Target, an HTH ArsR-type domain protein from Hyphomicrobiales: MPSPAPDIEIAALGPAEIRSAAEVFKGLGHDGRLAALAFLADGEKSVGDICDHLHLNQPATSQILAALRASRLVAFRRDGKNVLYQLAAPELADLIRIAGRLKF

Starting binder, a nanobody numbered sequentially along its chain: QVQLQESGGGLVQPGGSLRLSCAASGSISSNDNVGWYRQAPGKQREPVAISYSGGRTSYAEPVKGRFTISRDNAQNKVYLQMNSLKPEDTAVYYCWLLVSSSNEASWGQGTQVTVSS

Predicted complex (target, then binder):
């Protein structure tokens, strides 16, 4: 279960909090970025793992990861010569799950 | 890469308490995210408690009301107070740091917590 955001605080979000939330959703608003983030939900992955999962070549995958890093939606760490990506916040998986279940 | 070292784990009876500490080799900024994850045998590592930039905290549902994360940026330390421990809390607990300026994450080596009667 994701940690719930305080539901009673949504109506109390101020303008700065709204702008920050809007920036998060702008970062999420792309099929490839969402697919990569969803893949990261269960743990760290290498660039090669992400390429394979998305069925994309390395340049296209690298563009997706660069955009996610610029939006601060992913973190990385170096493990020897390997670079491993992870979600910047575990709640991102919950946002994607909820969004995927909504119908409009 | 900032290095993290956990301490304070051990064996405790159900209902007991433990306080985990995590020492960072470099400065922890108020803009950094810090937290604790855990991994039980045969399971994936999962988030337990995160202290985000700005002071907002997030807790996994099974630990709400029992665990409290805190941070001491001046001493470069992160803490997890674990109360009312249950056998299902048995796991290796890992300290986690996300450095805001670089988006680089670090993990500690872990400390074992065992809750057994």
């Amino acid at each position: 279960m994701p940690s719930p955001a305080p539901d009673i605080e949504i109506a109390a979000l101020g303008p700065a909090e709204i702008r920050s939330a809007a920036e998060v959703f702008k970062g999420l608003g792309h099929d490839g970025r969402l697919a990569a983030l969803a893949f990261l939900a269960d743990g760290e992955k290498s660039v090669g793992d992400i390429c394979d999962h998305l069925h994309l070549n390395q340049p296209a995958t690298s563009q997706i990861l660069a955009a996610l890093r610029a939006s601060r939606l992913v973190a990385f760490r170096r493990d020897g010569k390997n670079v491993l990506y992870q979600l910047a916040a575990p709640e991102l998986a919950d946002l994607i799950r909820i969004a995927g279940r909504l119908k409009f | 890469q900032v290095q993290l070292q956990e301490s304070g784990g051990g064996l405790v009876q159900p209902g007991g308490s433990l306080r985990l500490s995590c020492a960072a080799s470099g400065s922890i900024s108020s803009n950094d995210n810090v937290g604790w994850y855990r991994q039980a045998p045969g399971k994936q590592r999962e988030p337990v408690a995160i202290s985000y930039s700005g002071g907002r905290t997030s807790y996994a549902e099974p630990v709400k009301g029992r665990f409290t994360i805190s941070r001491d940026n001046a001493q470069n330390k992160v803490y997890l107070q674990m109360n009312s421990l249950k056998p299902e809390d048995t796991a290796v607990y890992y300290c986690w740091l996300l450095v805001s300026s670089s988006n680089e994450a670090s993990w500690g080596q872990g400390t074992q917590v065992t809750v057994s009667s």

The site spanned the target's strand residues V74 to R78 and Q86, with R72 at one side and A88 to E91 at the other. The binder's CDR3 ran along the strand, with N103 and A105 making backbone hydrogen bonds to target F76, while S100 bonded to target R72. In CDR2, Y52 and S58 hydrogen-bonded to target E91. From the framework, P47 rested on target P90, and W107 met target E44 and R77. All structures and effects on binding here are a model's predictions, and none was measured.

In the first round, A105L rendered the binder far less potent in the prediction. The alanine had paired with target F76 through its backbone, and with leucine the model could not place the binder reliably. A bulky side chain probably did not fit where the two chains ran so close.

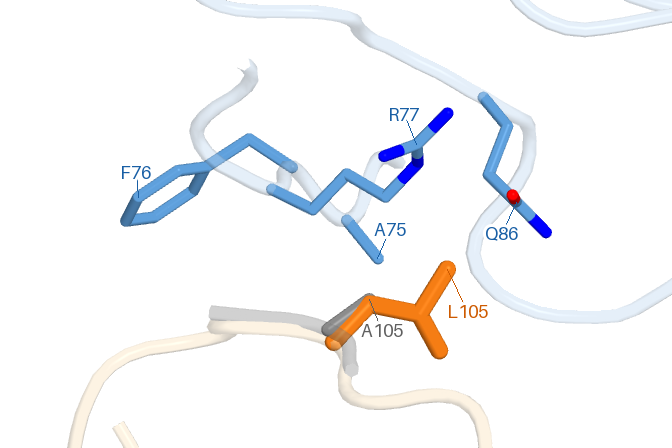
A105L near target A75, F76, R77 and Q86, with the old side chain gray, the new one orange and the target blue. These views use one predicted model apiece and draw its polar contacts as dashes; the text follows the consensus of the predictions, so the two can differ.

The W96F variant was predicted to bind worse and was dropped. In CDR3, W96 had hydrogen-bonded to target Q86, but phenylalanine lacks the ring NH and only grazed it. Binder W107 picked up a bond to Q86, apparently without making up the loss.

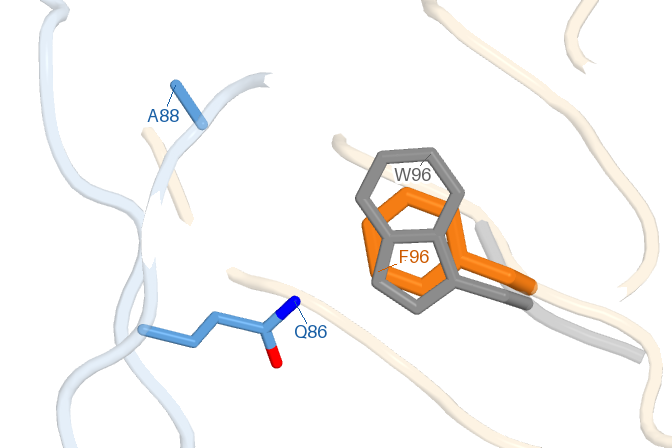
W96F beside target Q86 and A88.

According to the prediction, Y59W, L98M and E104F together made the binder worse at holding the target. In CDR3, M98 kept the leucine's packing on target A75 and A88, and F104 added target R77 to the existing contact with F76. In CDR2, position 59 only brushed the target's N-terminus either way. These contacts did not explain the decline.

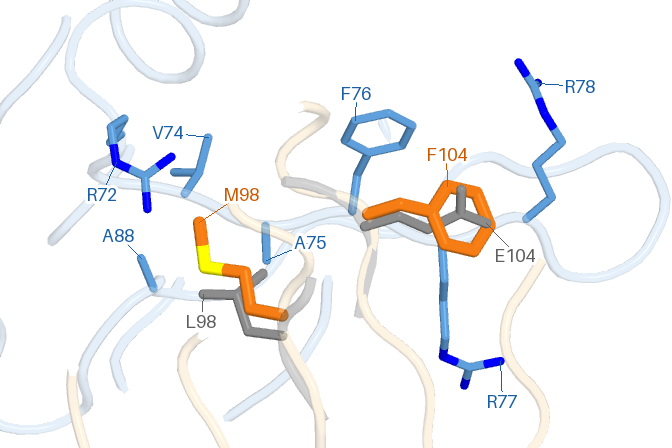
L98M and E104F with target A75, F76, R77 and A88.

Modeling suggested that, upon N103L, the binder gained affinity. The asparagine had hydrogen-bonded to target R72 and the backbone of R69. Leucine gave up those bonds, kept the backbone pairing with target F76, and packed against all three residues. Arginines have long hydrocarbon stems, which with the phenylalanine ring probably suited a nonpolar partner. This variant became the parent sequence.

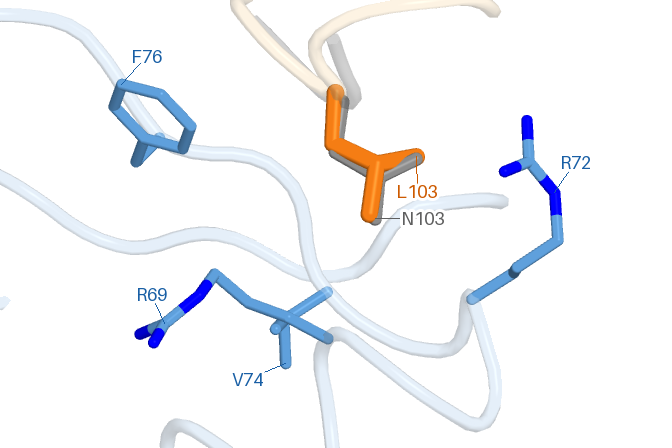
N103L among target R69, R72, V74 and F76.

The next round's mutations, I50Y, L98W and E104L, rendered the binder more potent in the model, and all were carried forward. In CDR2, I50 had touched only target P90, whereas tyrosine also covered A89 and hydrogen-bonded to the backbone of A88. W98 extended the packing on target A75 and A88 to R72, and L104 stayed on target F76. Binder W96 gained packing on target A75 and Q86, while S58 traded its bond to target E91 for packing. The larger rings plausibly filled the interface better, though no mutation was isolated.

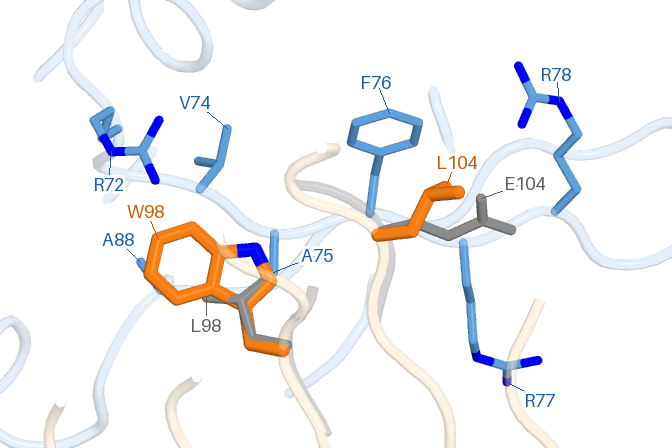
L98W and E104L with target R72, A75, F76 and A88.

The Y52H, L103I, L104V variant was dropped, with far worse predicted binding and no dependable placement. Y52 had packed on target A89 and E91 and bonded to the latter, and both leucines had lain on target F76. Histidine's shorter reach could have been responsible, as could the branching of isoleucine and valine next to the paired backbone.

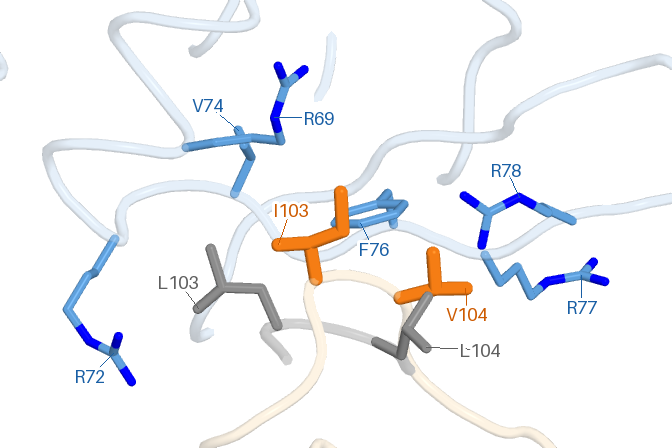
L103I and L104V, overlaid on the parent pose, near target R69, R72 and F76.

According to the prediction, L103Y with A105E made the binder much worse at holding the target, and the pose became uncertain. Both positions had paired with the backbone of target F76. Larger side chains may have crowded that pairing, as suspected for A105L.

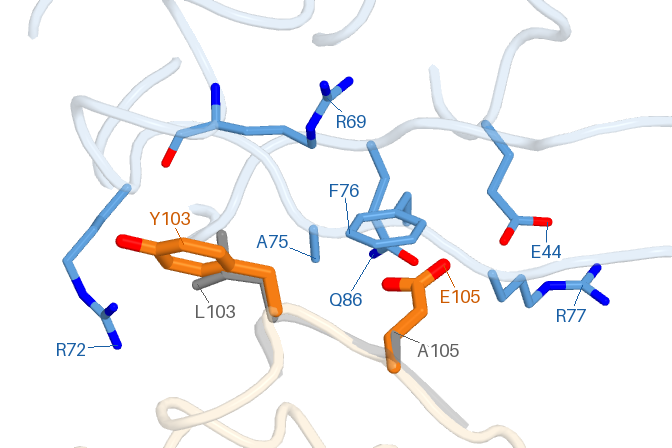
L103Y and A105E, overlaid on the parent pose, near target R69, R72, F76 and Q86.

Modeling suggested that, upon Y50E and S58N, the binder lost much of its affinity, and no convincing complex emerged. Y50 had covered target A89 and P90, and S58 had rested on target E91. Swapping a ring for a negative charge near that glutamate was a plausible cause, though S58N may have contributed.

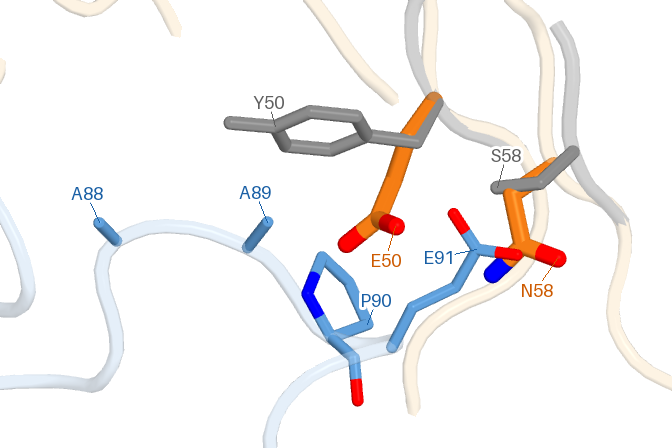
Y50E and S58N, overlaid on the parent pose, by target A88 to E91.

Y50I with L103Q rendered the binder far less potent in the prediction. I50 retained only target P90, and Q103 skimmed target R69, R72 and F76 without the leucine's packing or backbone bond. Binder S58 regained its bond to target E91, but W96 lost target A75. Both ends of the interface appeared to loosen.

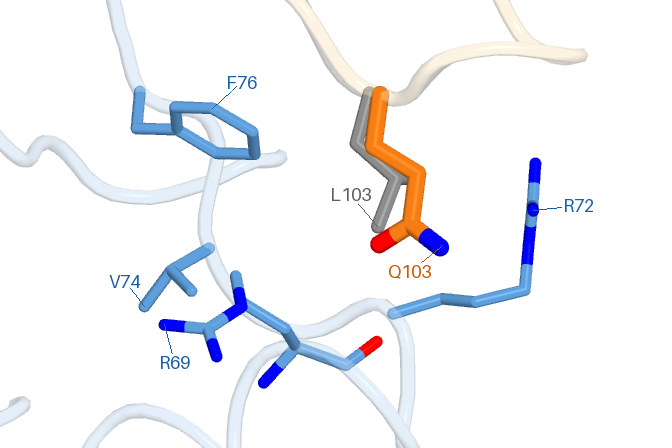
L103Q facing target R69, R72, V74 and F76.

The R56V, W96N, W98Q variant was predicted to bind far worse, had no reliable pose, and was dropped. In the parent sequence, CDR2's R56 formed a salt bridge with target E91, and the two tryptophans covered target R72, A75, Q86 and A88. Valine could not supply the charge, and the small amides offered much less surface to bury.

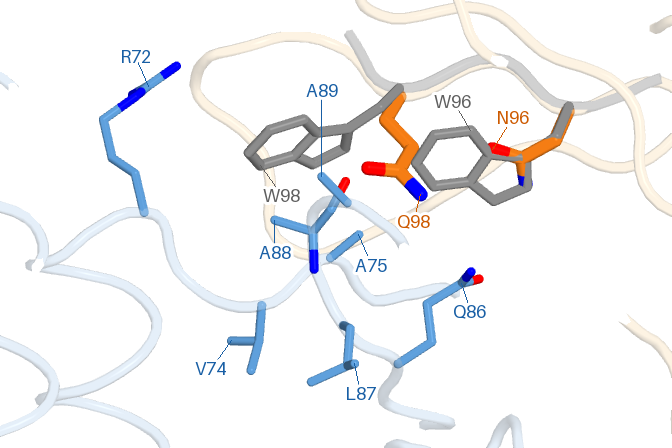
W96N and W98Q, overlaid on the parent pose, near target R72, A75, Q86 and A88.

According to the prediction, Y50I, R56H and L103Y left the binder much worse at holding the target, with its position unresolved. Isoleucine could not make Y50's bond to target A88, and mostly neutral histidine was a poor substitute opposite target E91. Tyrosine may also have been too large for the leucine's place on target F76.

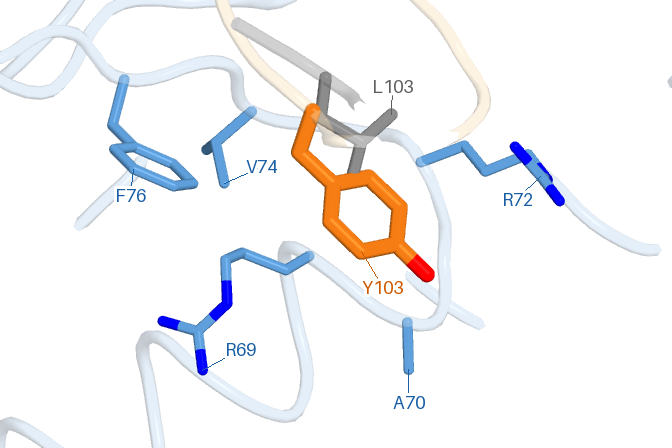
L103Y against target R69, R72 and F76.

Modeling suggested that, upon Y50I, Y52S and L104D, the binder suffered a large loss of affinity and had no settled pose. The mutations removed both tyrosine rings from the target's A88 to E91 stretch and put a short, charged side chain where leucine had touched target F76. Their separate costs were unknown.

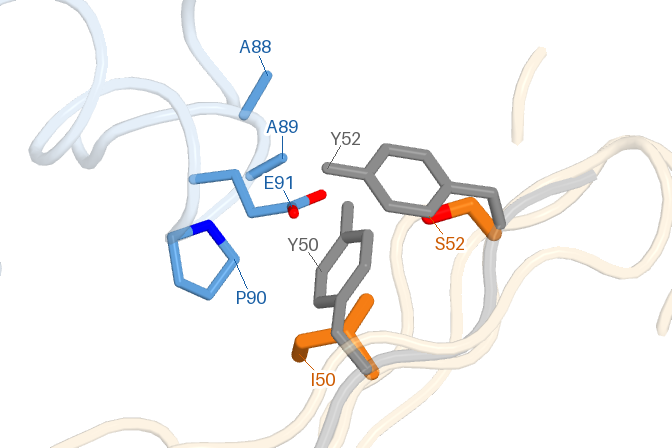
Y50I and Y52S, overlaid on the parent pose, by target A88 to E91.

S53G with S102T rendered the binder more potent in the model, and the pair joined the parent sequence. Position 53 in CDR2 had no consistent target contact before or after, and position 102 in CDR3 only brushed target F76 either way. The contacts did not explain the gain, although a change in loop shape was possible.

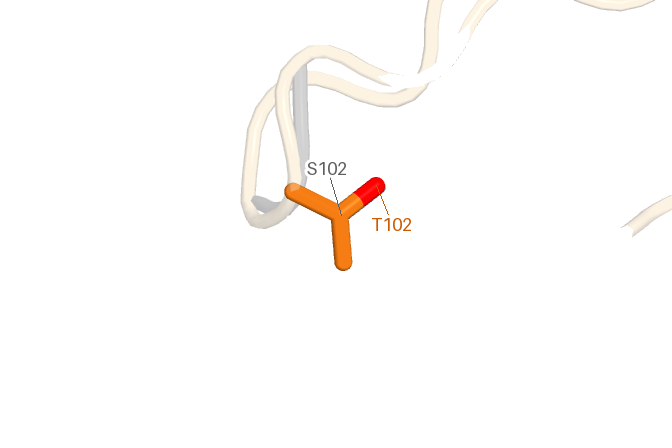
S102T, with no target residue near enough to draw.

The W98L, L103T, L104D variant was dropped, since predicted binding was far worse and the model could not settle on a complex. W98 had reached target R72, and both leucines had packed on target F76. Shorter, more polar residues at 103 and 104 probably covered that ring poorly, though all three mutations shrank side chains.

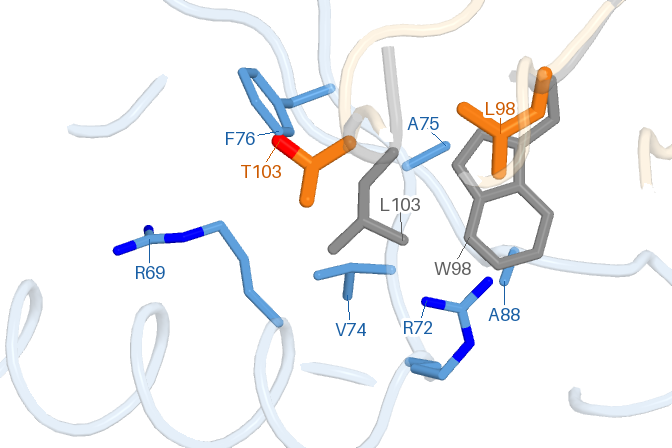
W98L and L103T, overlaid on the parent pose, near target R69, R72, A75 and F76.

According to the prediction, Y50S alone made the binder far worse at holding the target, with no trustworthy pose. Serine kept a hydroxyl but was presumably too short to reach the backbone of target A88 or cover A89 and P90. Since the original isoleucine had supported a pose, bulk seemed to matter here.

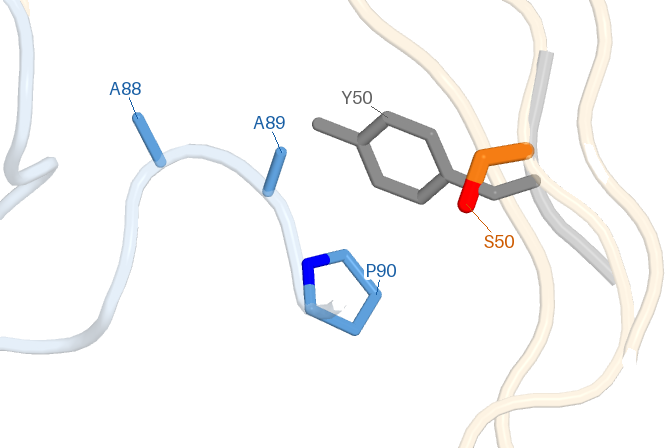
Y50S beside target A88, A89 and P90.

Modeling suggested that, upon W98L and L104E, the binder roughly retained its affinity, and the parent sequence stayed unchanged. L98 kept target A75 and A88 but lost R72, while E104 still packed on target F76 and added a salt bridge to R78. Binder W96 lost target A75, and W107 gained packing on target E44. These changes may have offset one another. Alternatively, since both mutations restored starting residues, I50Y may have supplied most of the fifth round's gain.

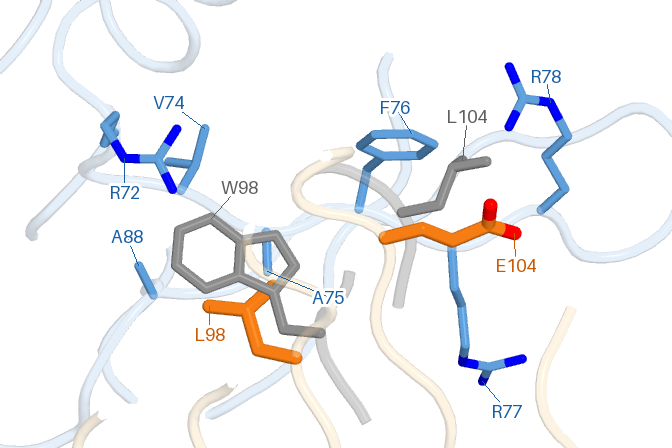
W98L and L104E with target R72, A75, F76, R78 and A88.

A105S rendered the binder neither more nor less potent in the prediction and was not kept. Serine preserved the backbone pairing with target F76 and added a side-chain bond to the same backbone. It was apparently small enough to fit, but the new bond may only have replaced one to water.

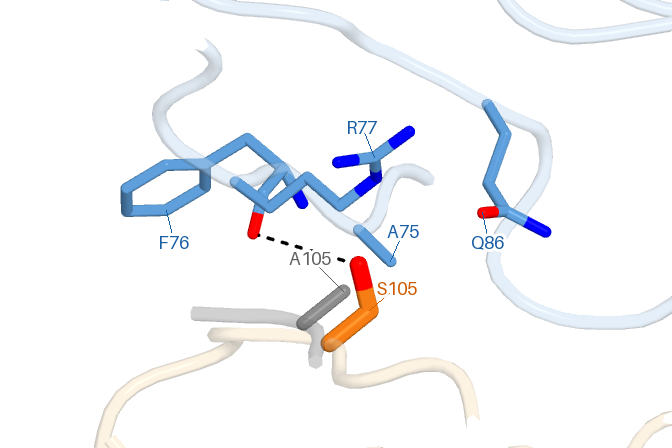
A105S near target A75, F76, R77 and Q86.

The Y50D, R56K variant was predicted to bind far worse, could not be placed with confidence, and was dropped. Lysine kept the positive charge that had paired with target E91, but aspartate removed the ring from target A89 and P90. Given the Y50S result, losing that ring was the likelier cause.

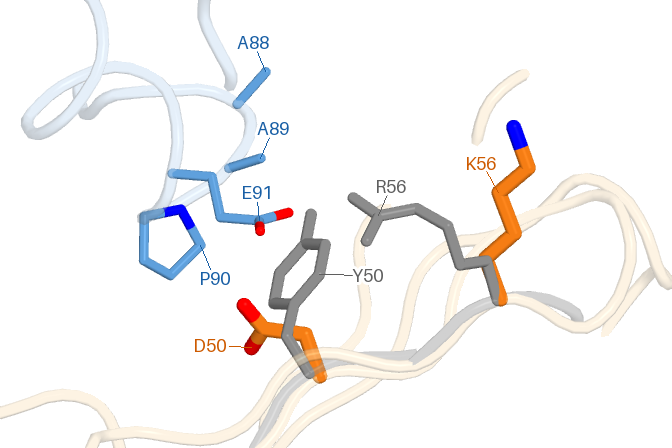
Y50D and R56K, overlaid on the parent pose, by target A88 to E91.

According to the prediction, L103E made the binder worse at holding the target, so leucine stayed. Glutamate formed a salt bridge with target R69 and still touched F76, but lost the backbone bond to F76 and the packing on R72. Binder Q1 also gained contacts with target R77 and R78. The new interactions seemingly did not repay the lost fit.

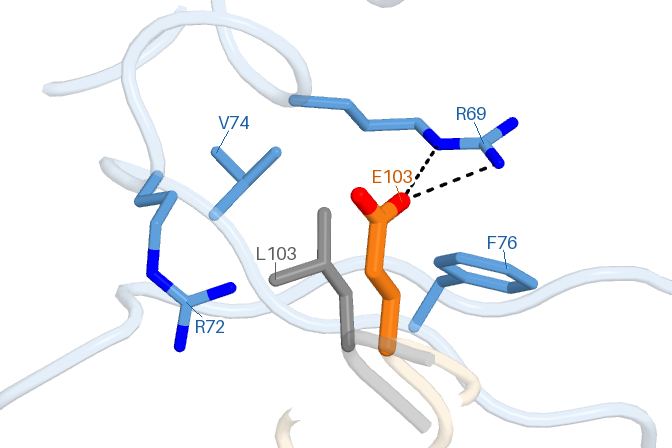
L103E among target R69, R72, V74 and F76.

The best design carried I50Y, S53G, L98W, S102T, N103L and E104L, and had a confidently modeled interface with far better predicted binding than the start: QVQLQESGGGLVQPGGSLRLSCAASGSISSNDNVGWYRQAPGKQREPVAYSYGGGRTSYAEPVKGRFTISRDNAQNKVYLQMNSLKPEDTAVYYCWLWVSSTLLASWGQGTQVTVSS

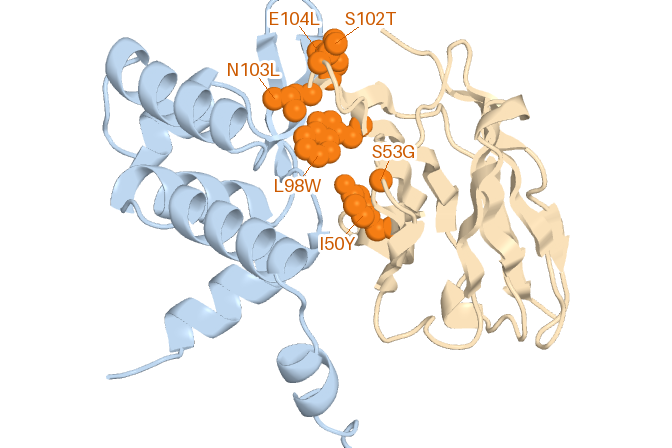
The final complex, with the target pale blue, the binder pale orange and the mutated side chains as orange spheres.

Overall, the predictions favored a binder that paired its CDR3 backbone with target F76, using leucine at 103 to pack on target R69, R72 and F76, and a small alanine or serine at 105. They also favored tryptophan at 96 to bond with target Q86, and tyrosine at 50 to cover target A88 to P90. Binder Y52 and R56 held target E91, though neither was tested alone, and the S100 and W107 contacts persisted without being tested. Positions 98 and 104 allowed some choice, with tryptophan and leucine scoring about as well as leucine and glutamate. G53 and T102 were favored as a pair, for unclear reasons. The predictions argued against bulk at 105, small or acidic residues at 50, and trading the nonpolar fit at 103 for a polar contact, even a salt bridge.